User: One face of CutA, a divalent-cation tolerance protein from Vibrionales, mixes aromatic rings with acidic side chains and exposed backbone. How can a nanobody cover the rings while still giving the polar groups partners?

The target sequence: MLKSAVCNRMKEELCIVLTTTDCQKTVQTIIEAALERELSACIQTLPIQSSYKWEGKLHQDSETLLIFKTQKVCYKKLEDLISSLHNYEVPEVIQLSISEGFSPYLTWLKESTRC

The starting nanobody: QVQLQESGGGLVQAGGSLRLSCTTSGFTSPIKVLSWFRQAPGEEREFVGAISVGVDDTDYADSVKGRFTISRDNAKNTFYLQMNSLKTEDTAVYYCAKPRGFRSGRSEEFYDYWGQGTQVTVSS

Predicted starting complex, target first:
Amino acid sequence: MLKSAVCNRMKEELCIVLTTTDCQKTVQTIIEAALERELSACIQTLPIQSSYKWEGKLHQDSETLLIFKTQKVCYKKLEDLISSLHNYEVPEVIQLSISEGFSPYLTWLKESTRC
Amino acid sequence: QVQLQESGGGLVQAGGSLRLSCTTSGFTSPIKVLSWFRQAPGEEREFVGAISVGVDDTDYADSVKGRFTISRDNAKNTFYLQMNSLKTEDTAVYYCAKPRGFRSGRSEEFYDYWGQGTQVTVSS
């Protein structure tokens, strides 16, 4: 039954953030800046295919997905950093709450960010 | 109103240089990417290069890499294409272009804002 008060707060305080770009320089610059400013503990990347409609046409293009592990209190600063460096005018930048996780990992995540 | 306006085209001898300008106005958001395309008679528009303002990085088509340089003047809302070591195959109408929204890239399909173009003619 016993969860530490710190562990419970971390579940309510932690998130992942997603953004996508087609530019590898943008990927590297965002990663370096976010880690240097301690706005994220870990950033994972994946090659993805994106499909969408624009002006009545179906498009498919290749992008890199970035997955940031961070605290919710860092979100606004991270959003500002991503949008300032991003090559899209209206980039995808979204937050998803971490509802549960492996406690030692969540502790490391919080301790590795400063906002 | 949103406008892109090219200038600086003209006739130049092979081996010569020319600088094109793209003046931007009327945009409500800062420009993140500005690209140059060109079109020779009877051909499709061809990507020449782009600058990504946020990371201050440039990307060039292989055919112009090392000869062309894109830059900007923040104070004047102007982007430049410096073209050196010009070849007759560089003869084309040159356009600057900006992507509309949530994408960019080398394909002209991503660009909804275009200038009227400026002619560059390289004589042998």

Model: The structures and outcomes discussed here are predictions from a structural model, plausible but not confirmed by measurement. Numbering runs sequentially along each chain, not by an antibody scheme.

The starting binder relies heavily on CDR3. Its F102 lies against target Y52 and W54, while its K98, R100 and R103 form salt bridges with target E89, E55 and the D61/E63 pair, respectively. CDR1 sits by target N87, and CDR2 meets the target's helices at K25, T29 and L85. Each candidate is compared with the parent, meaning the best design so far.

User: In the model, does S52A+G54A+R100S+S104N tighten or loosen the complex?

Model: It tightens the modelled complex and becomes the parent. In CDR3, N104 hydrogen-bonds to the backbone of target N87, a residue serine also bonded to, and adds packing against target Y88. In CDR2, A54 settles against target L85, while position 52 still only grazes target N87. S100 gives up arginine's contacts with target W54 and E55, and binder G101 loses its backbone bond to target E89. No single swap can be credited for the net gain.

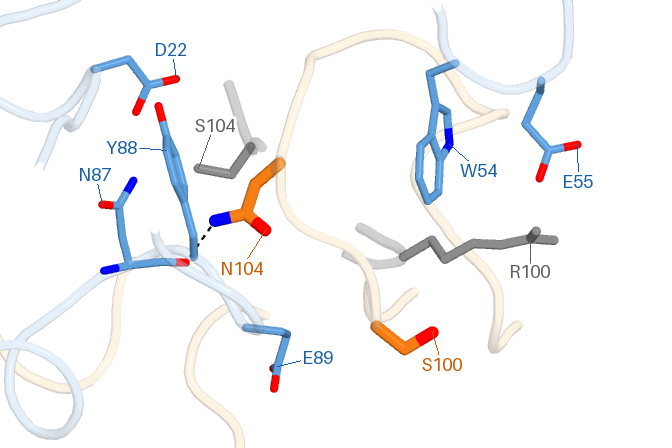
S104N and R100S near target W54, E55, N87 and Y88, with old side chains gray, new ones orange and target residues blue. Dashes in these pictures mark polar contacts in a single prediction; some don't hold up in repeat predictions, and the text doesn't count them.

User: Does K32N+D57F+K98H+N104V hurt or help predicted binding?

Model: It hurts badly, and the model cannot place this candidate reliably. In the parent, K32 and N104 bond to target backbone, D57 rests against target C23 and K25, and K98 pairs with target E89. Removing several polar anchors together may explain the loss.

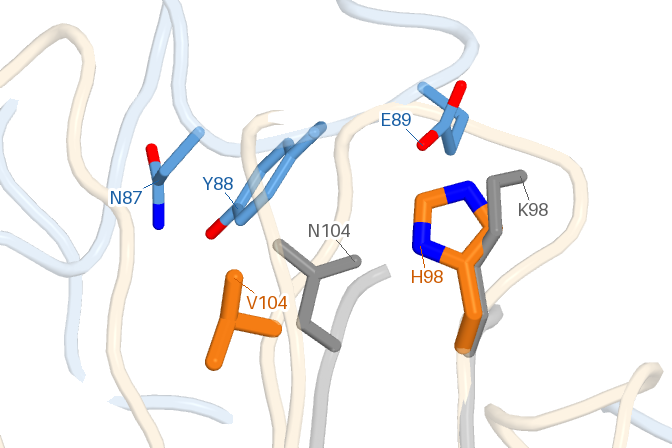
N104V and K98H, laid onto the parent's pose, beside target N87, Y88 and E89.

User: Tag the L34M candidate as better, worse or a tie.

Model: A predicted tie, so the parent stays. Neither leucine nor methionine at this CDR1 position keeps any contact with the target.

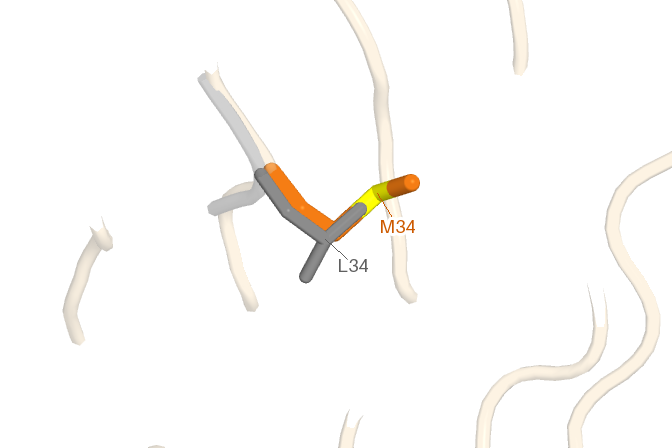
L34M, with no target residue close enough to draw.

User: Does S100Y tighten or loosen the computed complex?

Model: It tightens the computed complex and is carried forward. Serine only brushes target E89 and V90, whereas tyrosine lies against target W54 and hydrogen-bonds to target E55. Binder G101 also regains its backbone bond to target E89. A ring tipped with a hydroxyl seems well suited to a spot where a tryptophan adjoins an acid.

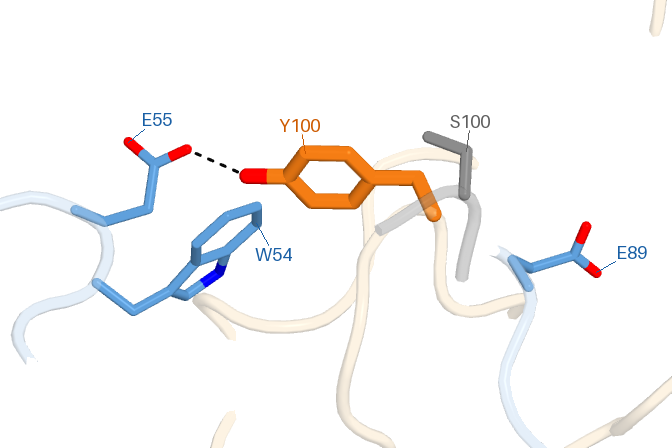
S100Y beside target W54, E55 and E89.

User: Say whether V33T hurts or helps binding in the model.

Model: It helps predicted binding, and T33 joins the parent. Valine in CDR1 simply rests against target N87, while threonine hydrogen-bonds to that residue's backbone. The two are nearly the same shape, so the hydroxyl probably supplies the gain, even though binder K32 loses a bond to the backbone of target Y88.

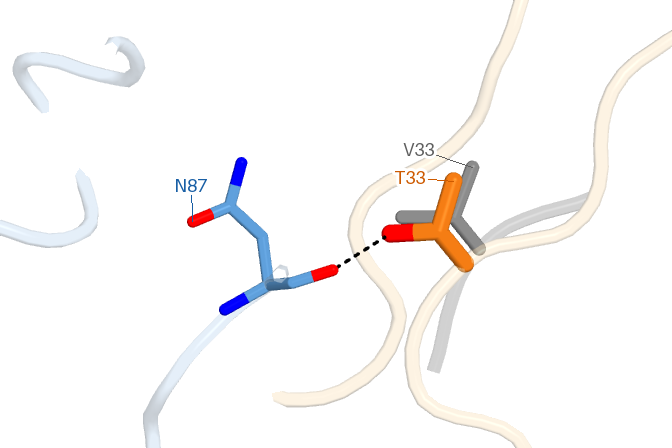
V33T beside target N87.

User: Is G101Y+F102M+R103Y+F110V better, worse or a tie?

Model: Far worse, by prediction. Among these CDR3 swaps, Y103 loses arginine's salt bridges to target D61 and E63. M102 leaves target Y52 and W54, and V110 only skims target Y52, where phenylalanine also covered W54 and H59. Y101 adds packing against target E89 and V90, but the candidate sheds both charge pairing and aromatic cover.

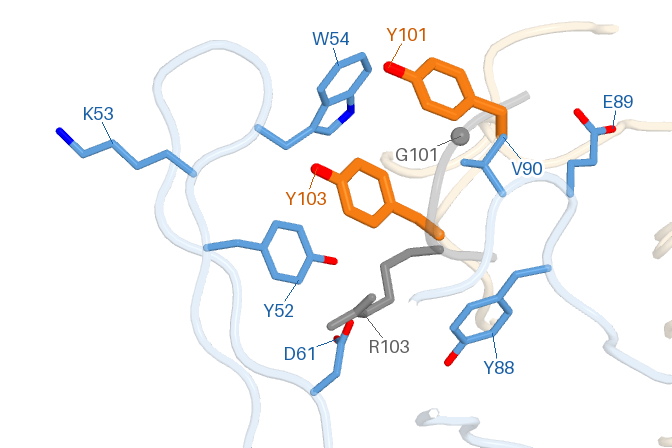
G101Y and R103Y among target Y52, W54, D61, Y88, E89 and V90.

User: Does A52P+Y100G+F102V+S107G tighten or loosen the modelled complex?

Model: It is predicted to loosen it greatly. G100 loses tyrosine's hold on target W54 and E55, and V102 no longer reaches target Y52. Binder positions 52 and 107 have little contact to lose. The missing tyrosine is a plausible cause, though a proline and two new glycines could also alter the loops.

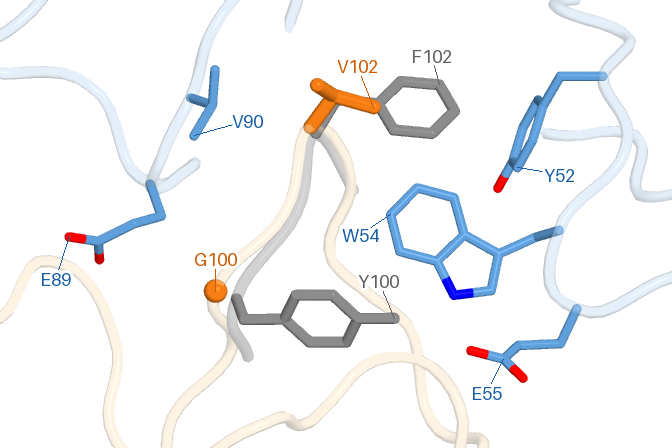
F102V and Y100G near target Y52, W54, E55 and V90.

User: On the current parent, does L34M hurt or help?

Model: Neither, as predicted binding is about the same. The position again makes no lasting contact with the target, and leucine stays.

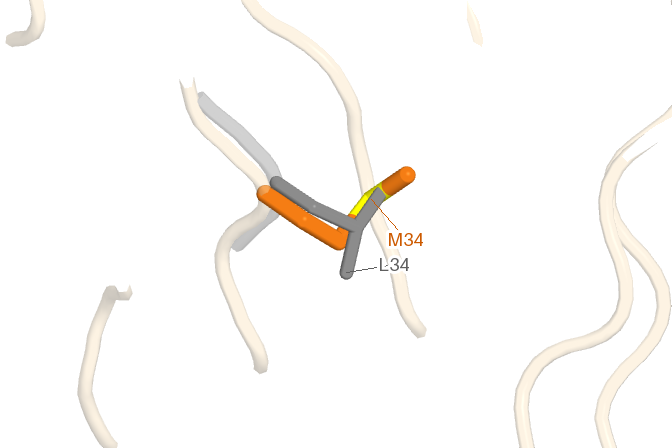
L34M, with no target residue within drawing range.

User: Which tag fits G101M: better, worse or tie?

Model: Worse, in the model. Methionine keeps glycine's backbone bonds to target E89 and V90 and adds packing against both. Farther along CDR3, however, E109 loses contacts with target E55 and H59, which suggests that making room for a side chain disturbs the loop.

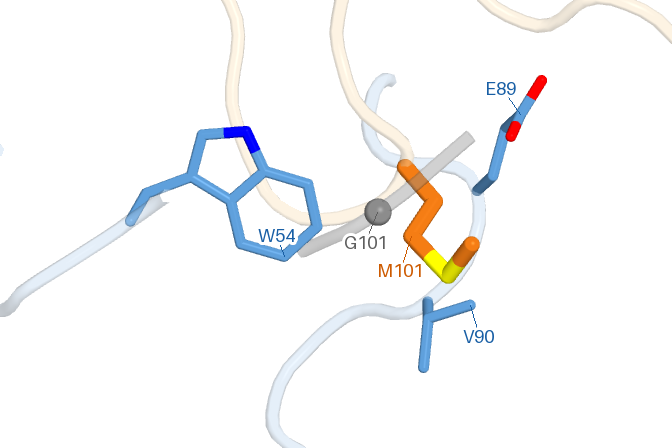
G101M beside target W54, E89 and V90.

User: Does S107K tighten or loosen the predicted complex?

Model: Neither; the modelled complex holds about as well. Serine in CDR3 just grazes target H59, and lysine finds no steady partner. Binder E109 loses its bond to target H59 at no evident cost, and the parent stays.

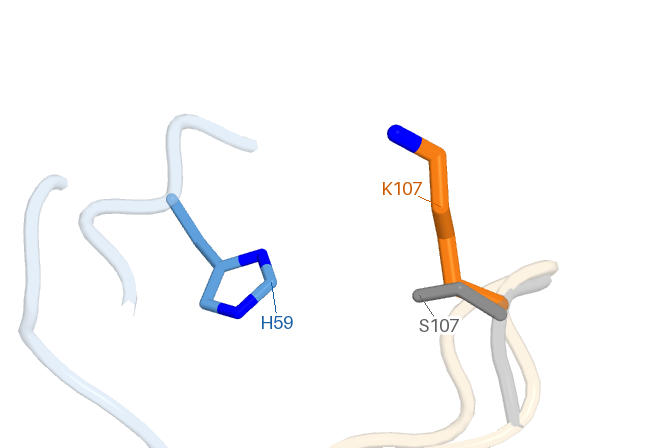
S107K near target H59.

User: Is F102V expected to hurt or help binding?

Model: Neither is predicted, so F102 stays. Valine keeps the contacts with target W54 and V90, although target Y52 loses its packing with both this position and binder F110. A smaller hydrophobic side chain apparently suffices, so this swap alone does not explain the earlier setback that included it.

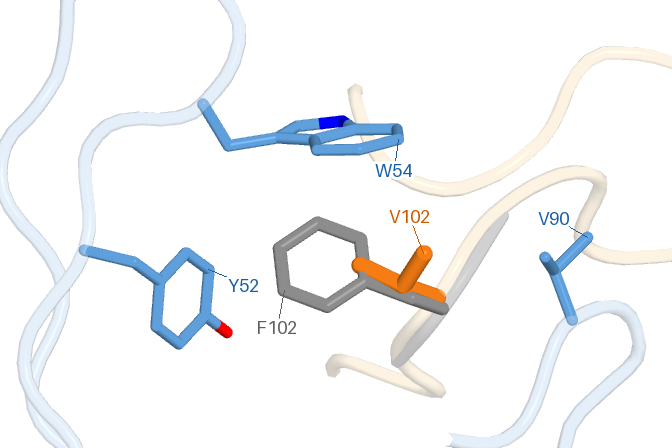
F102V beside target Y52, W54 and V90.

User: Tag G101I as better, worse or a tie.

Model: Far worse, according to the model. Isoleucine preserves the backbone bonds and packs against target E89 and V90, but binder Y100 and E109 lose contacts with target E55, and binder F102 leaves target Y52. Bulk here seems to gain local contact at its neighbours' expense.

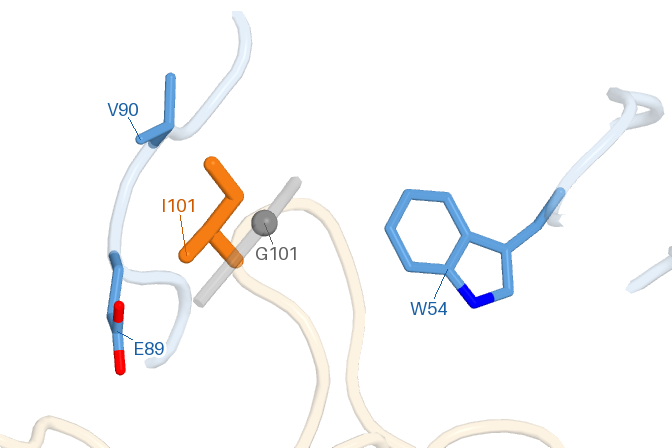
G101I beside target W54, E89 and V90.

User: In the model, does D57N tighten or loosen the complex?

Model: Neither; predicted binding is about level, and the swap is not kept. Both side chains rest against target C23 and K25, so the charge at this CDR2 position appears dispensable. Binder Y100 loses its bond to target E55 without a clear penalty, hinting that its ring packing may matter more.

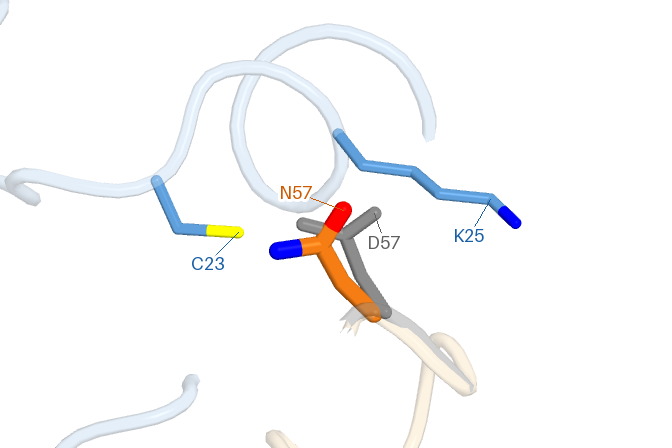
D57N beside target C23 and K25.

User: Say whether A54F hurts or helps.

Model: It hurts predicted binding. Alanine touches target L85, phenylalanine reaches target S84 as well, and binder D57 gains a salt bridge to target K25. These added contacts do not explain the decline.

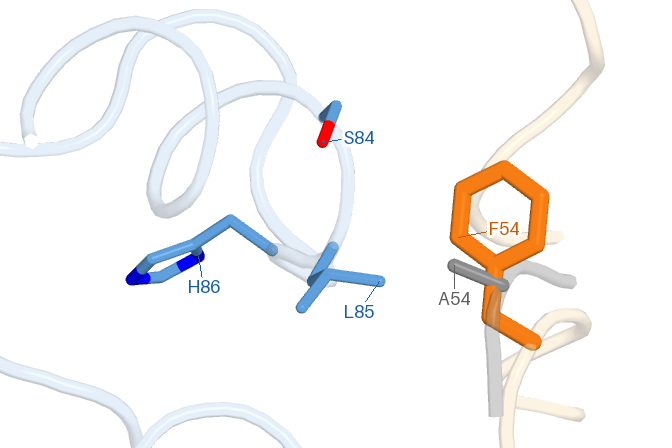
A54F beside target S84, L85 and H86.

User: Better, worse or a tie for D56G?

Model: A computed tie, leaving the parent in place. This CDR2 position has no stable contact with the target as either aspartate or glycine.

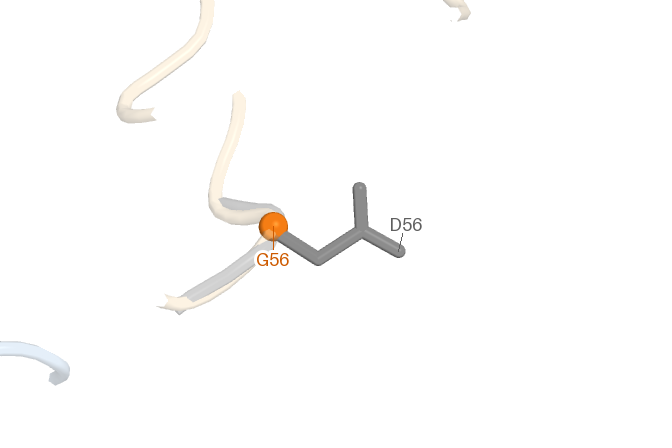
D56G, with no target residue near enough to show.

User: Does A52V+A54L+Y100R+N104P tighten or loosen the computed complex?

Model: It loosens the computed complex sharply. R100 loses tyrosine's contacts with target W54 and E55. P104 still touches target Y88 but, lacking a hydrogen-bond donor, drops the bond to target N87. In CDR2, V52 gains packing against target C23 and N87, and L54 stays on target L85. The CDR3 losses look the likelier cause, though no swap is isolated.

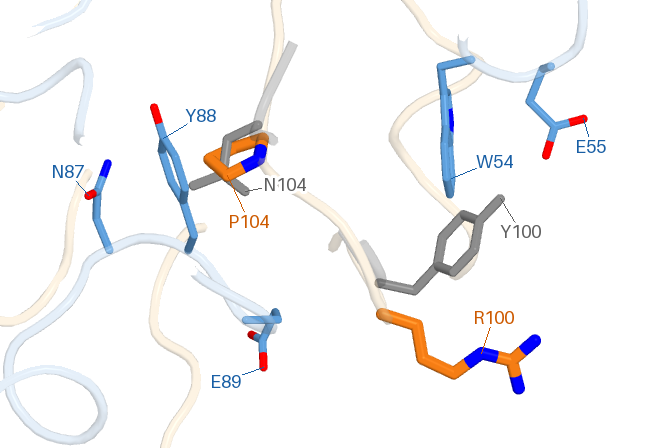
N104P and Y100R near target W54, E55, N87 and Y88.

User: Does G101V hurt or help modelled binding?

Model: It is predicted to hurt. Valine keeps the backbone bonds and adds contact with target E89 and V90, while binder E109 loses its hold on target W54 and E55. As with methionine and isoleucine, the loop may need glycine's small size or backbone freedom.

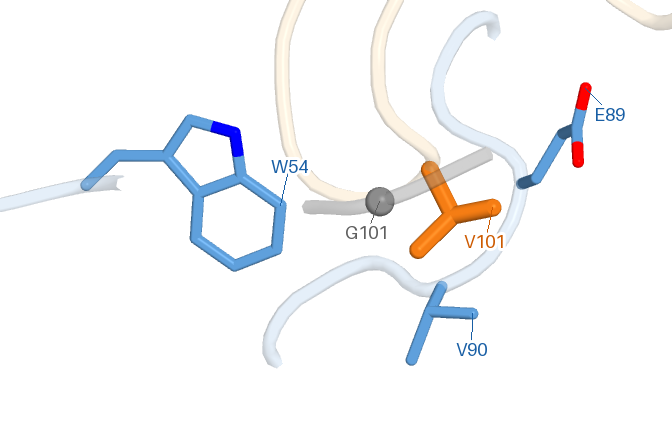
G101V beside target W54, E89 and V90.

User: How would you tag S107G: better, worse or tie?

Model: A tie in the model, so serine stays. Glycine gives up only a glancing touch on target H59, which apparently contributes little.

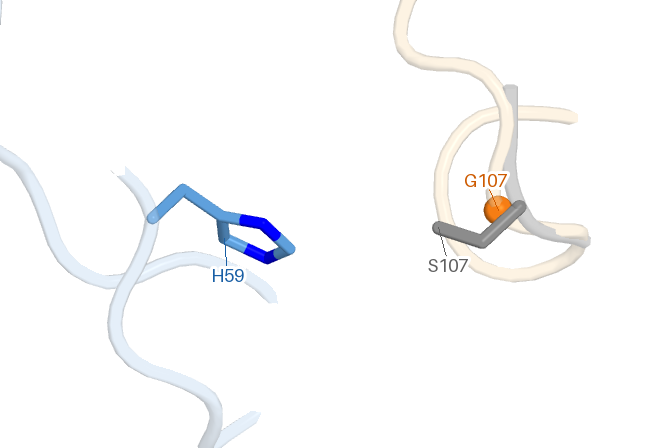
S107G near target H59.

User: Does K32A+A52S+G101Y+S107H tighten or loosen the modelled complex?

Model: It is predicted to loosen it severely, and no dependable binding arrangement emerges. In the parent, K32 bonds to the backbone of target S83 and lies against target N87 and E89, while binder A52 and S107 hardly engage. Losing that lysine and crowding position 101 could both contribute, but there are no reliable new contacts to check.

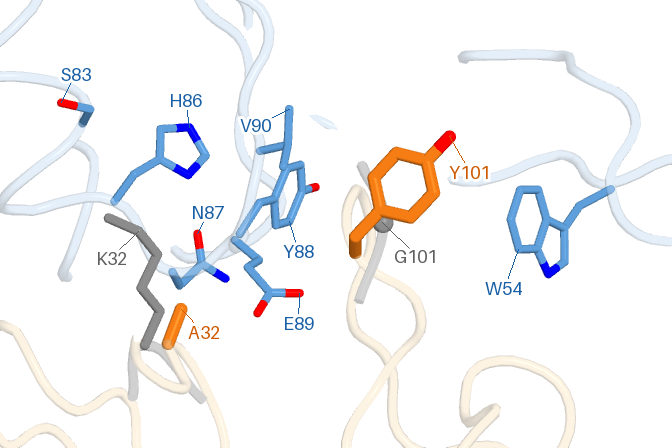
K32A and G101Y, laid onto the parent's pose, near target S83, N87, E89 and V90.

User: Which design comes out best overall?

Model: The parent established by V33T, which is predicted to bind far better than the starting nanobody. It carries V33T+S52A+G54A+R100Y+S104N.

Its sequence: QVQLQESGGGLVQAGGSLRLSCTTSGFTSPIKTLSWFRQAPGEEREFVGAIAVAVDDTDYADSVKGRFTISRDNAKNTFYLQMNSLKTEDTAVYYCAKPYGFRNGRSEEFYDYWGQGTQVTVSS

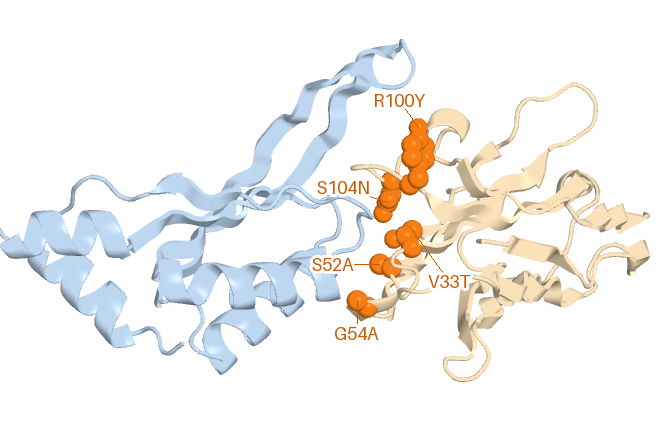
The whole final complex, with the target pale blue, the binder pale orange and side chains that differ from the start as orange spheres.

User: What does this target want from a binder?

Model: The predictions favor a CDR3 that covers target Y52 and W54 while pairing with the surrounding acids. Binder Y100, F102 and F110 supply the cover, with valine tolerated at 102. Binder K98 meets target E89, and binder R103 meets target D61 and E63, though neither is changed alone.

They also favor hydrogen-bond donors facing exposed backbone: binder T33 and N104 at target N87, and binder K32 at target S83. Tyrosine at 100 and threonine at 33 have the clearest support, since each improves the prediction as a single swap.

Binder positions 34, 56, 57 and 107 tolerate the swaps tried but gain nothing from them. The model favors keeping glycine at 101, where the backbone pairs with target E89 and V90, and alanine over phenylalanine at binder position 54. Added bulk at those two places is best avoided, even when it creates more contact, as is removing several polar anchors at once.